Designing a minibinder against thiamine-phosphate synthase

The target is thiamine-phosphate synthase from Eubacteriales, an enzyme of vitamin B1 biosynthesis. The binding site combines a loop running from Ile16 to Met19, helical residues Gly23 and Arg24, a patch around Trp140, the stretch from Glu174 to Pro179, and a region formed by Lys198, Ala200 and Trp230. Every structure and binding outcome described here is a computational prediction, and none is a measurement.

The target sequence is: MDSMIHVVNIRRNKEIPIMKVSGRDLKLYAVTDRKWVGEQSLEEQIEEALAAGVTFLQLREKHMEKDELLEEAKRIGEIAKRHQVPFLIDDDVEMAIACGADGVHIGQKDMPPKRARELLGEDKILGVTARTLEQAKSAWEQGADYLGVGAAFPTSTKDDTEVITKETIREICEAVPIPVVVIGGITKEKIRELRNCKAAGVAVVSAIFASEDITGAVKSLKKEVEENLWAD

The starting binder, of 84 residues, is: MSEDLEKYFKVMRENKEKIKEDLKEKLKGVDLDDEEAREKFVEEMFEKYKELFPGISDEILYRFLNSLIYWVEMESFPKFFRKR

Modelled complex:
């Protein structure tokens, strides 16, 4: 073996950024809400949703004790890994690291994206909520890998969320070089109203987890995205 | 806004449509579901376009190309989007 061939080229390839999130990853982004847990446990709901075709998953818990949340997040992470679906934690960077999640999603009232990037390192996914073009550019500059842009429609899932226009969504999508998922008030029937906004997909909560037929809901939503989000 | 971002927006505005048309043609023979083929294609386009964008960091150009490739995929080859 010629050891003199271990060259700068290998080093350069490692230095070129790898896209951690593609638009395909964001096609149908499920965000959990324990409010809708019934006969099926949350983990059973997630298993069904991922098997049906969800492409990206966020665990959102607001009231669970940290030790209990860590154990649940680890179990959900194992489910997501089996389905090869990226798994993110809402808000809590330390929880995302501790449970081995693929990353974190943060909002405008959470820590600054630059700080979250510093804590996560370069390999973990960082998603950031944006409502304006300036927020979107700032999030990208600070290290976001994708944006959640909304609210697109009125919603009761997240209080105090302002509704933005489709024109604003499109403006953001066209301005930043990272993929965008549209959030807030998304139902199957409303996806066509987002036609040509240039987003990679939609993020939903109740449209999946409040459904009595999670498999059917996921398949319907995915079909709507595929047929109507990017339609001419 | 940083100086790199200002350069990015200027270059993007001036060249985006030309590059999209070139990508559309070159993607016809690429299996974008093949991770190795996708990585190879992105690297080739990075090498091709880096000299058109002097003074722009590798990271910004790489992100720009990935975004444009995704747009071309969605607009021109929607069957690849639907395969998953």
């Amino acid at each position: 073996m010629d050891s003199m061939i271990h060259v700068v080229n290998i080093r350069r390839n490692k230095e070129i950024p790898i896209m951690k999130v593609s638009g395909r990853d964001l096609k149908l982004y499920a965000v959990t809400d324990r409010k809708w847990v019934g006969e099926q446990s949350l983990e059973e709901q997630i298993e069904e949703a991922l098997a049906a075709g969800v492409t990206f998953l966020q665990l959102r818990e607001k009231h669970m004790e940290k030790d209990e949340l860590l154990e649940e997040a680890k179990r959900i992470g194992e489910i997501a890994k089996r389905h090869q679906v990226p798994f993110l934690i809402d808000d809590d960077v330390e929880m995302a690291i501790a449970c081995g999640a693929d990353g974190v999603h943060i909002g405008q009232k959470d820590m600054p994206p630059k700080r979250a990037r510093e804590l996560l390192g370069e390999d973990k996914i960082l998603g950031v909520t944006a409502r304006t073009l300036e927020q979107a550019k700032s999030a990208w500059e600070q290290g976001a890998d994708y944006l959640g842009v909304g609210a697109a429609f009125p919603t009761s899932t997240k209080d105090d969320t302002e509704v933005i226009t489709k024109e604003t969504i499109r403006e953001i999508c066209e301005a930043v070089p990272i993929p965008v998922v549209v959030i807030g008030g998304i139902t199957k029937e409303k996806i066509r109203e987002l036609r040509n906004c240039k987003a990679a997909g939609v993020a939903v909560v109740s449209a999946i987890f409040a459904s009595e037929d999670i498999t059917g809901a996921v398949k319907s939503l995915k079909k709507e995205v595929e047929e109507n989000l990017w339609a001419d | 806004m940083s100086e790199d971002l200002e350069k990015y927006f200027k270059v993007m505005r001036e060249n985006k449509e030309k590059i999209k048309e070139d990508l559309k043609e070159k993607l016809k023979g690429v299996d974008l579901d093949d991770e190795e083929a996708r990585e190879k294609f992105v690297e080739e386009m990075f090498e091709k376009y880096k000299e058109l964008f002097p003074g722009i960091s590798d990271e910004i150009l790489y992100r720009f190309l990935n975004s444009l490739i995704y747009w071309v995929e969605m607009e021109s080859f929607p069957k690849f989007f639907r395969k998953r």

The binder has four helices. Its third lies across the site, while its first meets the target around Trp140. Each mutant is built on, and compared with, the best design so far, which we call the template.

Lys50Asp likely disfavors complex formation. Lys50, in the binder's second helix, has no lasting contact with the target, and with aspartate there the complex can no longer be modelled with confidence. Reversing a charge can alter long-range electrostatics, and aspartate is a poor helix former, but the contacts themselves offer no explanation. The template is unchanged.

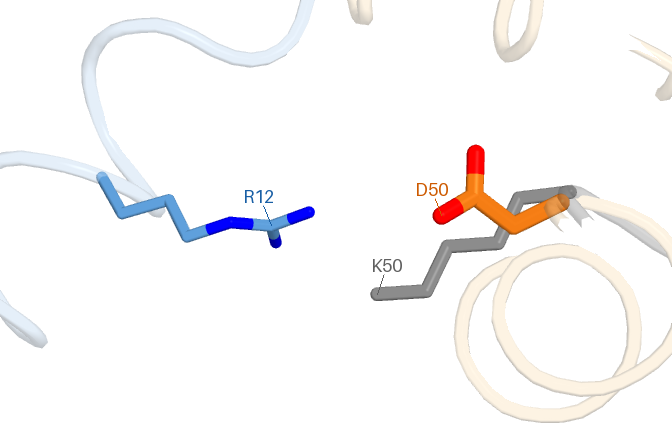
Lys50Asp overlaid on the template's pose near target Arg12, with the old side chain gray, the new one orange and target residues blue. The close-ups each come from a single predicted structure, whose polar contacts are dashed; the text counts only contacts that most of the models share.

The predicted verdict on Leu32Ile is essentially unchanged binding. In a binder loop, Leu32 only grazes the target's Arg24, and after a shift in pose the isoleucine grazes the target's Met19 instead. Contacts elsewhere are traded: binder Arg63, for example, moves its hydrogen bond from the backbone of target Ala144 to that of Trp140. Either isomer seems adequate at so marginal a position, and leucine stays.

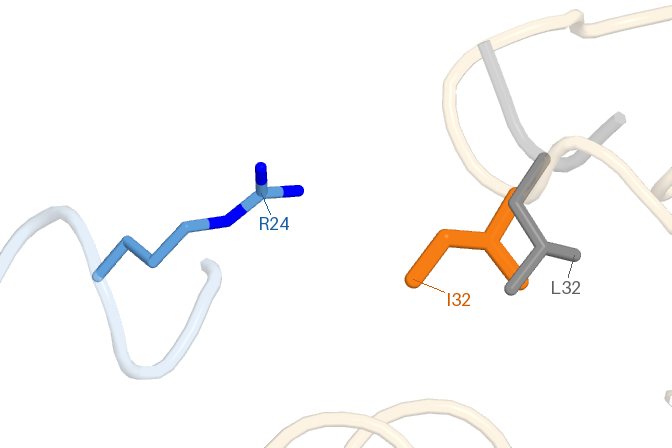
Leu32Ile near target Arg24, with the old binder laid onto the new pose.

The Arg38Ile/Phe46His variant looks like a worse binder than the template in the prediction. Both positions lie in the second helix. Arg38 sits near the target's Arg24, so removing it should relieve a repulsion, while Phe46 makes no regular target contact. Yet the mutant finds no reliable pose. Histidine may replace phenylalanine poorly within the binder's own fold, but the effects of the two substitutions cannot be separated, and neither is kept.

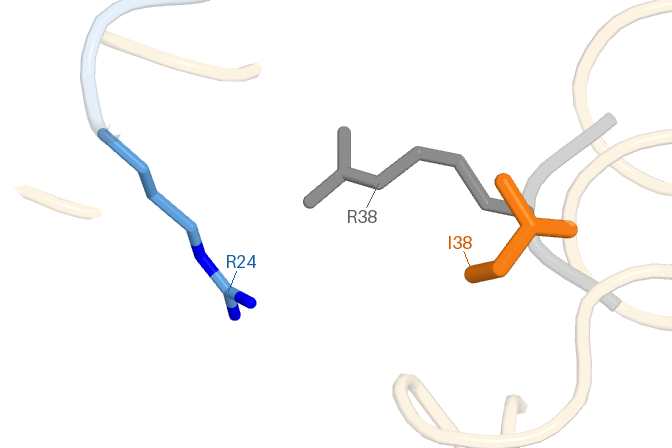
Arg38Ile overlaid on the template's pose, beside target Arg24.

With Phe46Tyr installed, the binder is expected to prove roughly equivalent. Unlike the phenylalanine, the tyrosine packs against the target's Ile10. The pose shifts, and binder Glu73 gains a hydrogen bond to the backbone of target Gly23, while binder Asp33 loses its salt bridge to target Arg24. The gains and losses plausibly cancel, which shows why a new contact must be judged with the whole interface. Phe46 remains.

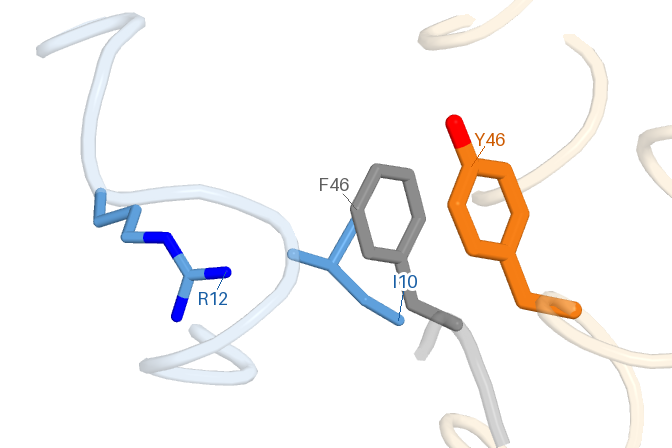
Phe46Tyr with target Ile10 and Arg12.

In this binder, Tyr8Val/Glu59Tyr/Tyr70Phe does not appreciably alter predicted binding. In the first helix, valine gives up the packing of Tyr8 against the target's Trp140 and Pro177. In the third, Glu59 rested on target Pro17, whereas its replacement only brushes target Lys20 and Asp145. Phe70 stays against the target's Gly23 and Ala200 and adds Arg24, but lacks the tyrosine's contact with Trp230 and its hydrogen bond to the Ala200 backbone. With the pose also moving, the neutral result may conceal opposing effects. None of these substitutions is adopted here.

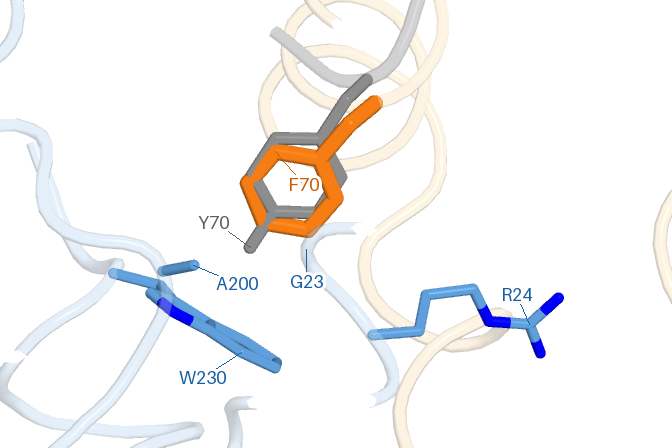
Tyr70Phe with target Gly23, Arg24, Ala200 and Trp230.

Tyr8Ile/Trp71Lys likely disfavors the modelled complex. It removes aromatic rings from two parts of the interface: Tyr8 from the target's Trp140 and Pro177, and Trp71, in the third helix, from the target's Cys173 and Glu174. No convincing placement of the binder results. Lost packing is a reasonable explanation, and the new lysine might also be repelled by the target's nearby Lys198. We cannot apportion the effect, and the template stands.

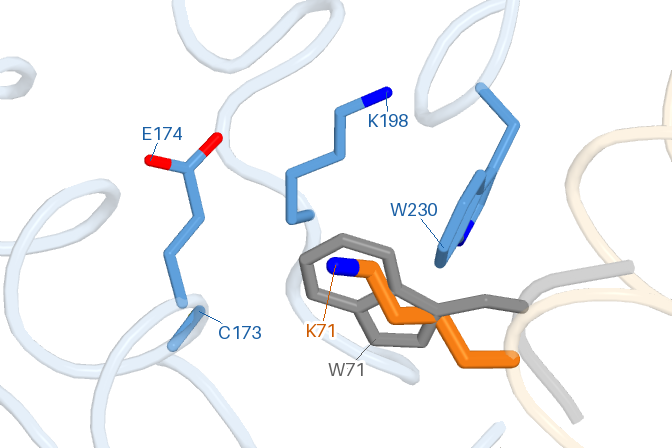
Trp71Lys overlaid on the template's pose, with target Cys173, Glu174, Lys198 and Trp230.

The computed verdict on Ser2Asp/Tyr62Glu/Arg82Ile is reduced binding. Ser2, near the binder's N-terminus, lightly touches target Glu141. Tyr62, in the third helix, packs on target Pro17 and Ile18, and Arg82, in the fourth, lies against target Glu226. The mutant's pose is uncertain, so its contacts cannot be read. Each change has a possible cost: an acid approaches another acid, a charge replaces a ring on a nonpolar surface, and a positive group near a glutamate disappears. All are discarded.

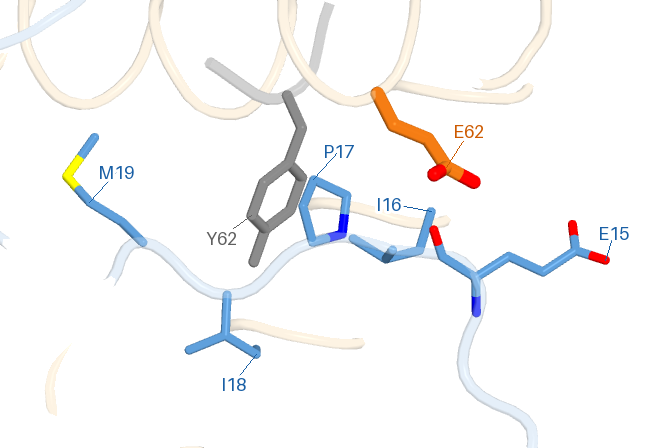
Tyr62Glu beside the target segment from Glu15 to Met19.

The Met74Arg/Arg82Lys variant is predicted to be a worse binder than the template. Met74, in the third helix, packs on the target's Trp230, and Arg82 contacts the target's Glu226. After the substitutions, the binder has no dependable docking position. Lysine preserves the charge at position 82, so suspicion falls more naturally on position 74, where a nonpolar side chain becomes a cation not far from target Lys198. That is only an inference, as neither change is tested alone. Both original residues stay.

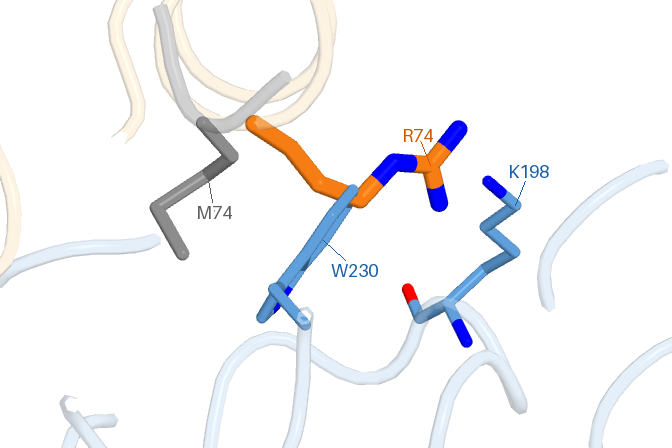
Met74Arg overlaid on the template's pose, with target Lys198 and Trp230.

With Asn66Gln installed, the binder is expected to prove inferior. Asn66 sits in the middle of the third helix, against the target's Met19. Glutamine carries the same amide on a chain one methylene longer, yet the prediction no longer settles on a pose. This substitution stands alone, so it accounts for the loss, perhaps because the shorter side chain fits the space better. Asn66 is retained.

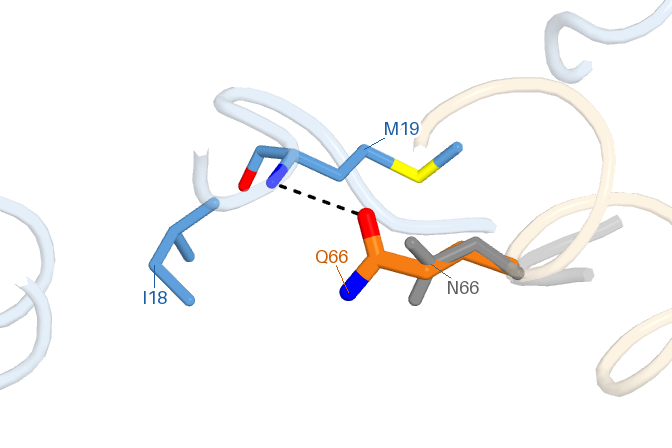
Asn66Gln with target Ile18 and Met19.

In this binder, Ser67Asn boosts predicted binding. Ser67, also in the third helix, simply packs against the target's Pro177, whereas asparagine forms a hydrogen bond to that residue's backbone. A backbone proline has no NH to donate, but its carbonyl can accept a bond from an amide side chain, and this may help fix the helix in place.

The pose shifts as well. Binder Glu43 and Phe46 reach the target's Ile16, while binder Tyr8 leaves target Trp140 and binder Asp33 loses its salt bridge to target Arg24. The hydrogen bond may therefore be only part of the explanation. This mutant becomes the template.

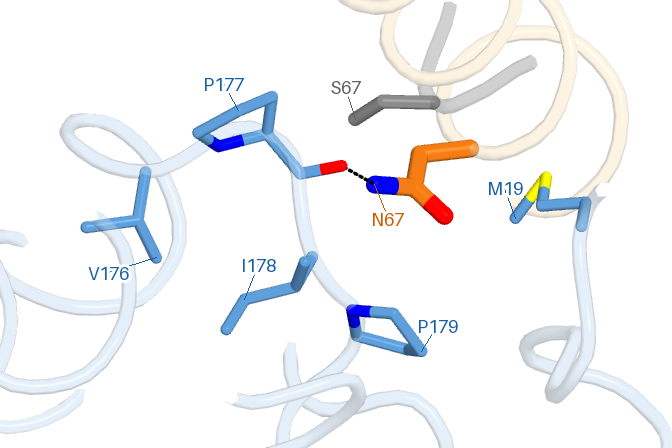
Ser67Asn with target Met19 and the stretch from Val176 to Pro179.

Glu39Leu/Met74Pro likely disfavors complex formation, and by a large predicted margin. Glu39, in the second helix, has no persistent target contact, while Met74 now packs on the target's Lys27 and Trp230. The mutant yields no trustworthy pose. Proline is the more probable cause, since it removes the methionine's reach and cannot donate the backbone hydrogen bond that a helix needs. The pair is dropped.

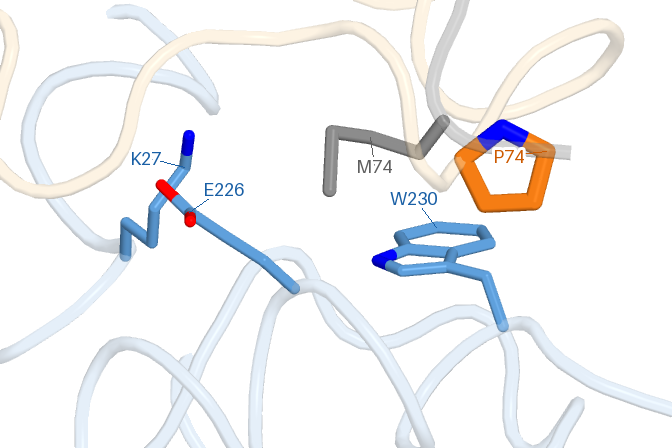
Met74Pro overlaid on the template's pose, with target Lys27, Glu226 and Trp230.

The predicted verdict on Arg63Gln is improved binding. From the third helix, Arg63 packs against the target's Met19, Pro177 and Ile178 and forms a salt bridge with Asp145, but it also lies near the target's positively charged Lys20. Glutamine keeps the packing, loses both charge interactions and forms a hydrogen bond to target Trp140. Elsewhere, binder Tyr8 returns to Trp140 and binder Asn67 packs on Pro177.

A neutral amide seems to suit this largely nonpolar spot, where a charge is costly to shield from water. Giving up a salt bridge can evidently be worthwhile. Gln63 joins Asn67 in the template.

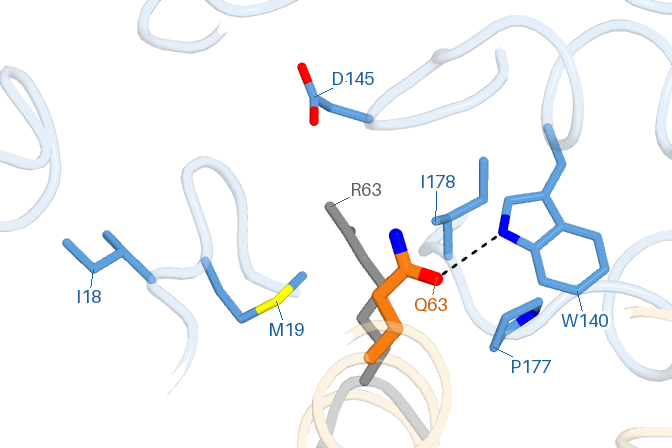
Arg63Gln with target Met19, Trp140, Asp145, Pro177 and Ile178.

The Trp71Met variant looks, in the model, like neither a better nor a worse binder than the template. Trp71 packs on the target's Cys173, Glu174, Lys198 and Trp230 and hydrogen bonds to the Lys198 backbone. Methionine retains only the packing on Lys198 and Trp230, while binder Lys16 gains a salt bridge and a hydrogen bond with target Glu174, which may compensate. The indole ring thus appears replaceable by another sizeable nonpolar group. With no clear gain, Trp71 stays.

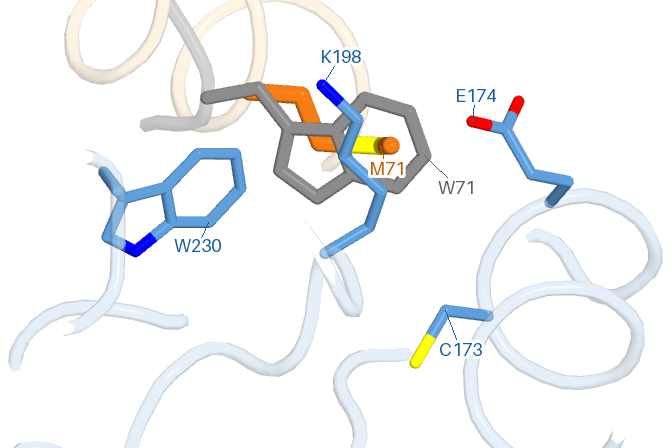
Trp71Met with target Cys173, Glu174, Lys198 and Trp230.

With Phe64Met/Tyr70Phe installed, the binder is expected to prove superior. Both positions are in the third helix. Residue 64 only skims the target's Pro177, before and after. Phe70 keeps the tyrosine's packing on the target's Gly23, Arg24, Ala200 and Trp230, losing just the hydrogen bond to the Ala200 backbone. Binder Trp71, meanwhile, leaves target Cys173 and Glu174 and gains Ala199.

The hydroxyl at position 70 appears dispensable, but the contacts do not clearly explain the gain. Tyr70Phe was also part of an earlier, neutral mutant, and neither substitution can be credited alone. Both enter the template.

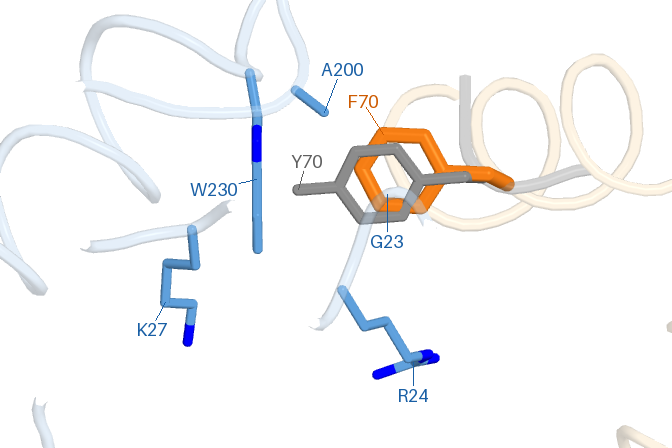
Tyr70Phe with target Gly23, Arg24, Lys27, Ala200 and Trp230.

In this binder, Leu5Lys makes little difference to predicted binding. Leu5, in the first helix, packs on the target's Lys137 and Trp140, and the lysine packs on Trp140 and Glu141. Its long hydrocarbon stem can probably stand in for leucine against the ring, although no salt bridge to Glu141 appears. Binder Met1 gains contact with that glutamate as binder Ser2 loses a backbone hydrogen bond to it. The template keeps Leu5.

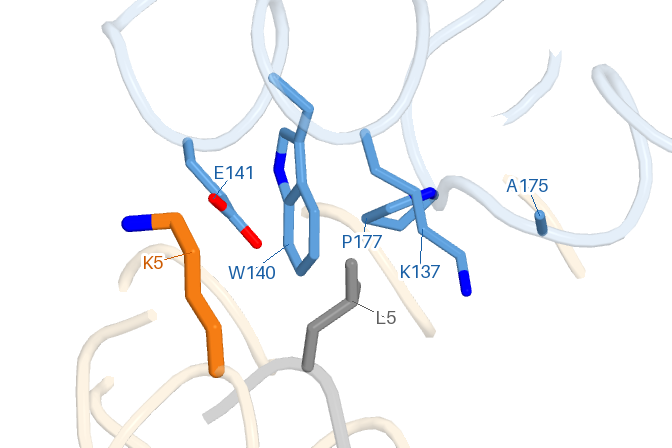
Leu5Lys with target Lys137, Trp140 and Glu141.

Tyr8Ile/Asn66Gln likely disfavors complex formation in the model. Tyr8 here rests on the target's Val176 and Pro177, and isoleucine makes no sustained contact in its place. Gln66 still packs on the target's Met19, as the asparagine did, but the pose shifts. Asn66Gln was unfavorable by itself in an earlier template and could explain this result too, so the cost of losing the Tyr8 ring remains uncertain. Neither substitution is carried forward.

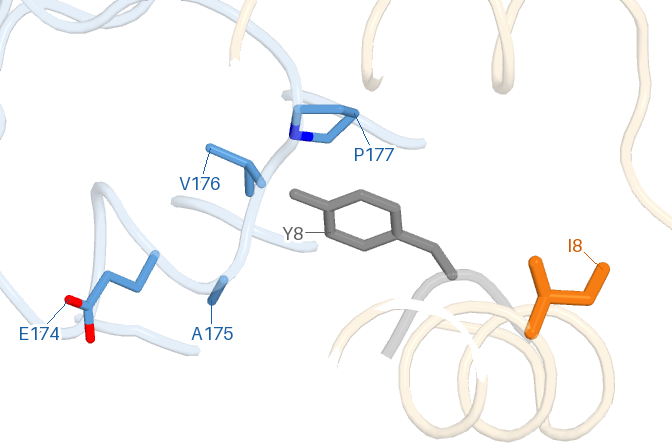
Tyr8Ile beside the target segment from Glu174 to Pro177.

The computed verdict on Tyr62Ile is essentially unchanged binding. Tyr62 covers the target's Ile16, Pro17 and Met19, and isoleucine holds on to Ile16 and Met19. This loop seems to need a nonpolar partner more than an aromatic one, a reading consistent with the poorer result for the mutant containing Tyr62Glu. Tyrosine stays in the template.

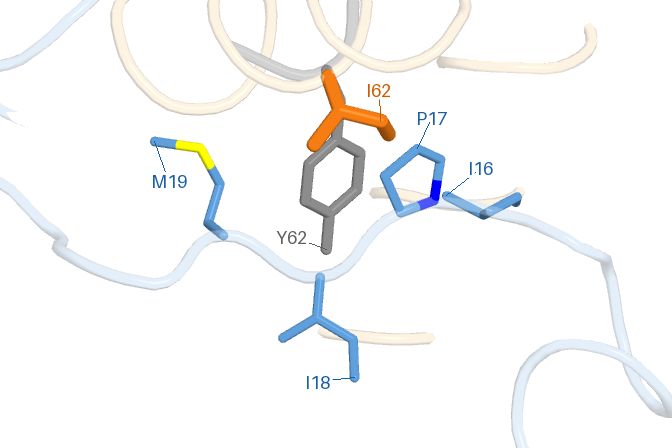
Tyr62Ile with target Ile16, Pro17, Ile18 and Met19.

The Leu5Ile/Glu39Leu/Phe81Leu variant looks like a better binder than the template in the prediction. Ile5 keeps the leucine's contact with target Trp140 and exchanges Lys137 for Glu141. Position 39, in the second helix, and position 81, in the fourth, make no regular target contact before or after. Lysine at position 5 made the same exchange without benefit, so the contacts leave the gain unexplained, and effects within the binder may contribute. The presence of Leu39 here also supports proline as the cause of the large loss with Glu39Leu/Met74Pro. All three substitutions are kept.

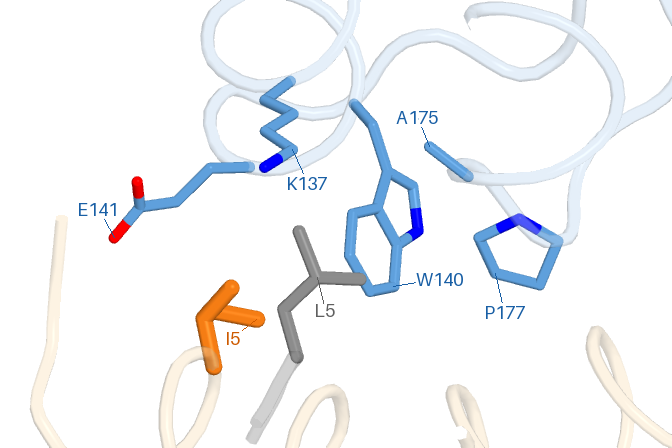
Leu5Ile with target Lys137, Trp140 and Glu141.

The best design overall is therefore Leu5Ile/Glu39Leu/Arg63Gln/Phe64Met/Ser67Asn/Tyr70Phe/Phe81Leu. It is predicted to bind far better than the starting design, and its interface is modelled with confidence.

Its sequence is: MSEDIEKYFKVMRENKEKIKEDLKEKLKGVDLDDEEARLKFVEEMFEKYKELFPGISDEILYQMLNNLIFWVEMESFPKFLRKR

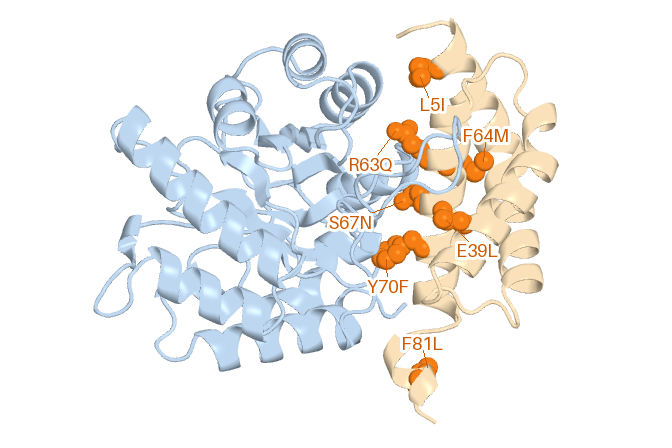
The final complex, with the target pale blue, the binder pale orange and the side chains that differ from the start as orange spheres.

The predictions favor a binder whose third helix carries the interface, with neutral amides at its center. Gln63 packs on the target's Met19, Pro177 and Ile178 and hydrogen bonds to Trp140. Asn66 lies against target Met19, and Asn67 against target Pro177, although the hydrogen bond that Asn67 first made is not evident in the final model. The improvements at positions 63 and 67 are the ones traced to single substitutions.

Around this center, the models favor nonpolar side chains: tyrosine or isoleucine at 62 for the target's Ile16 loop, an aromatic ring at 70 over Gly23 and Ala200, tryptophan or methionine at 71 beside Lys198, and methionine at 74 on Trp230. The binder's Ile5, Tyr8, Phe9 and Ile60 surround target Trp140, with some latitude at position 5. Acidic residues complete the modelled interface, with binder Asp33 and Glu73 pairing with target Arg24, and binder Glu75 with target Lys198.

The predictions argue against lengthening Asn66 to glutamine, keeping arginine at 63, or placing aspartate at 50, even though that position makes no steady contact. Less certainly, since these changes come only in combinations, they argue against proline at 74 and against charged side chains at positions 62, 71 and 74.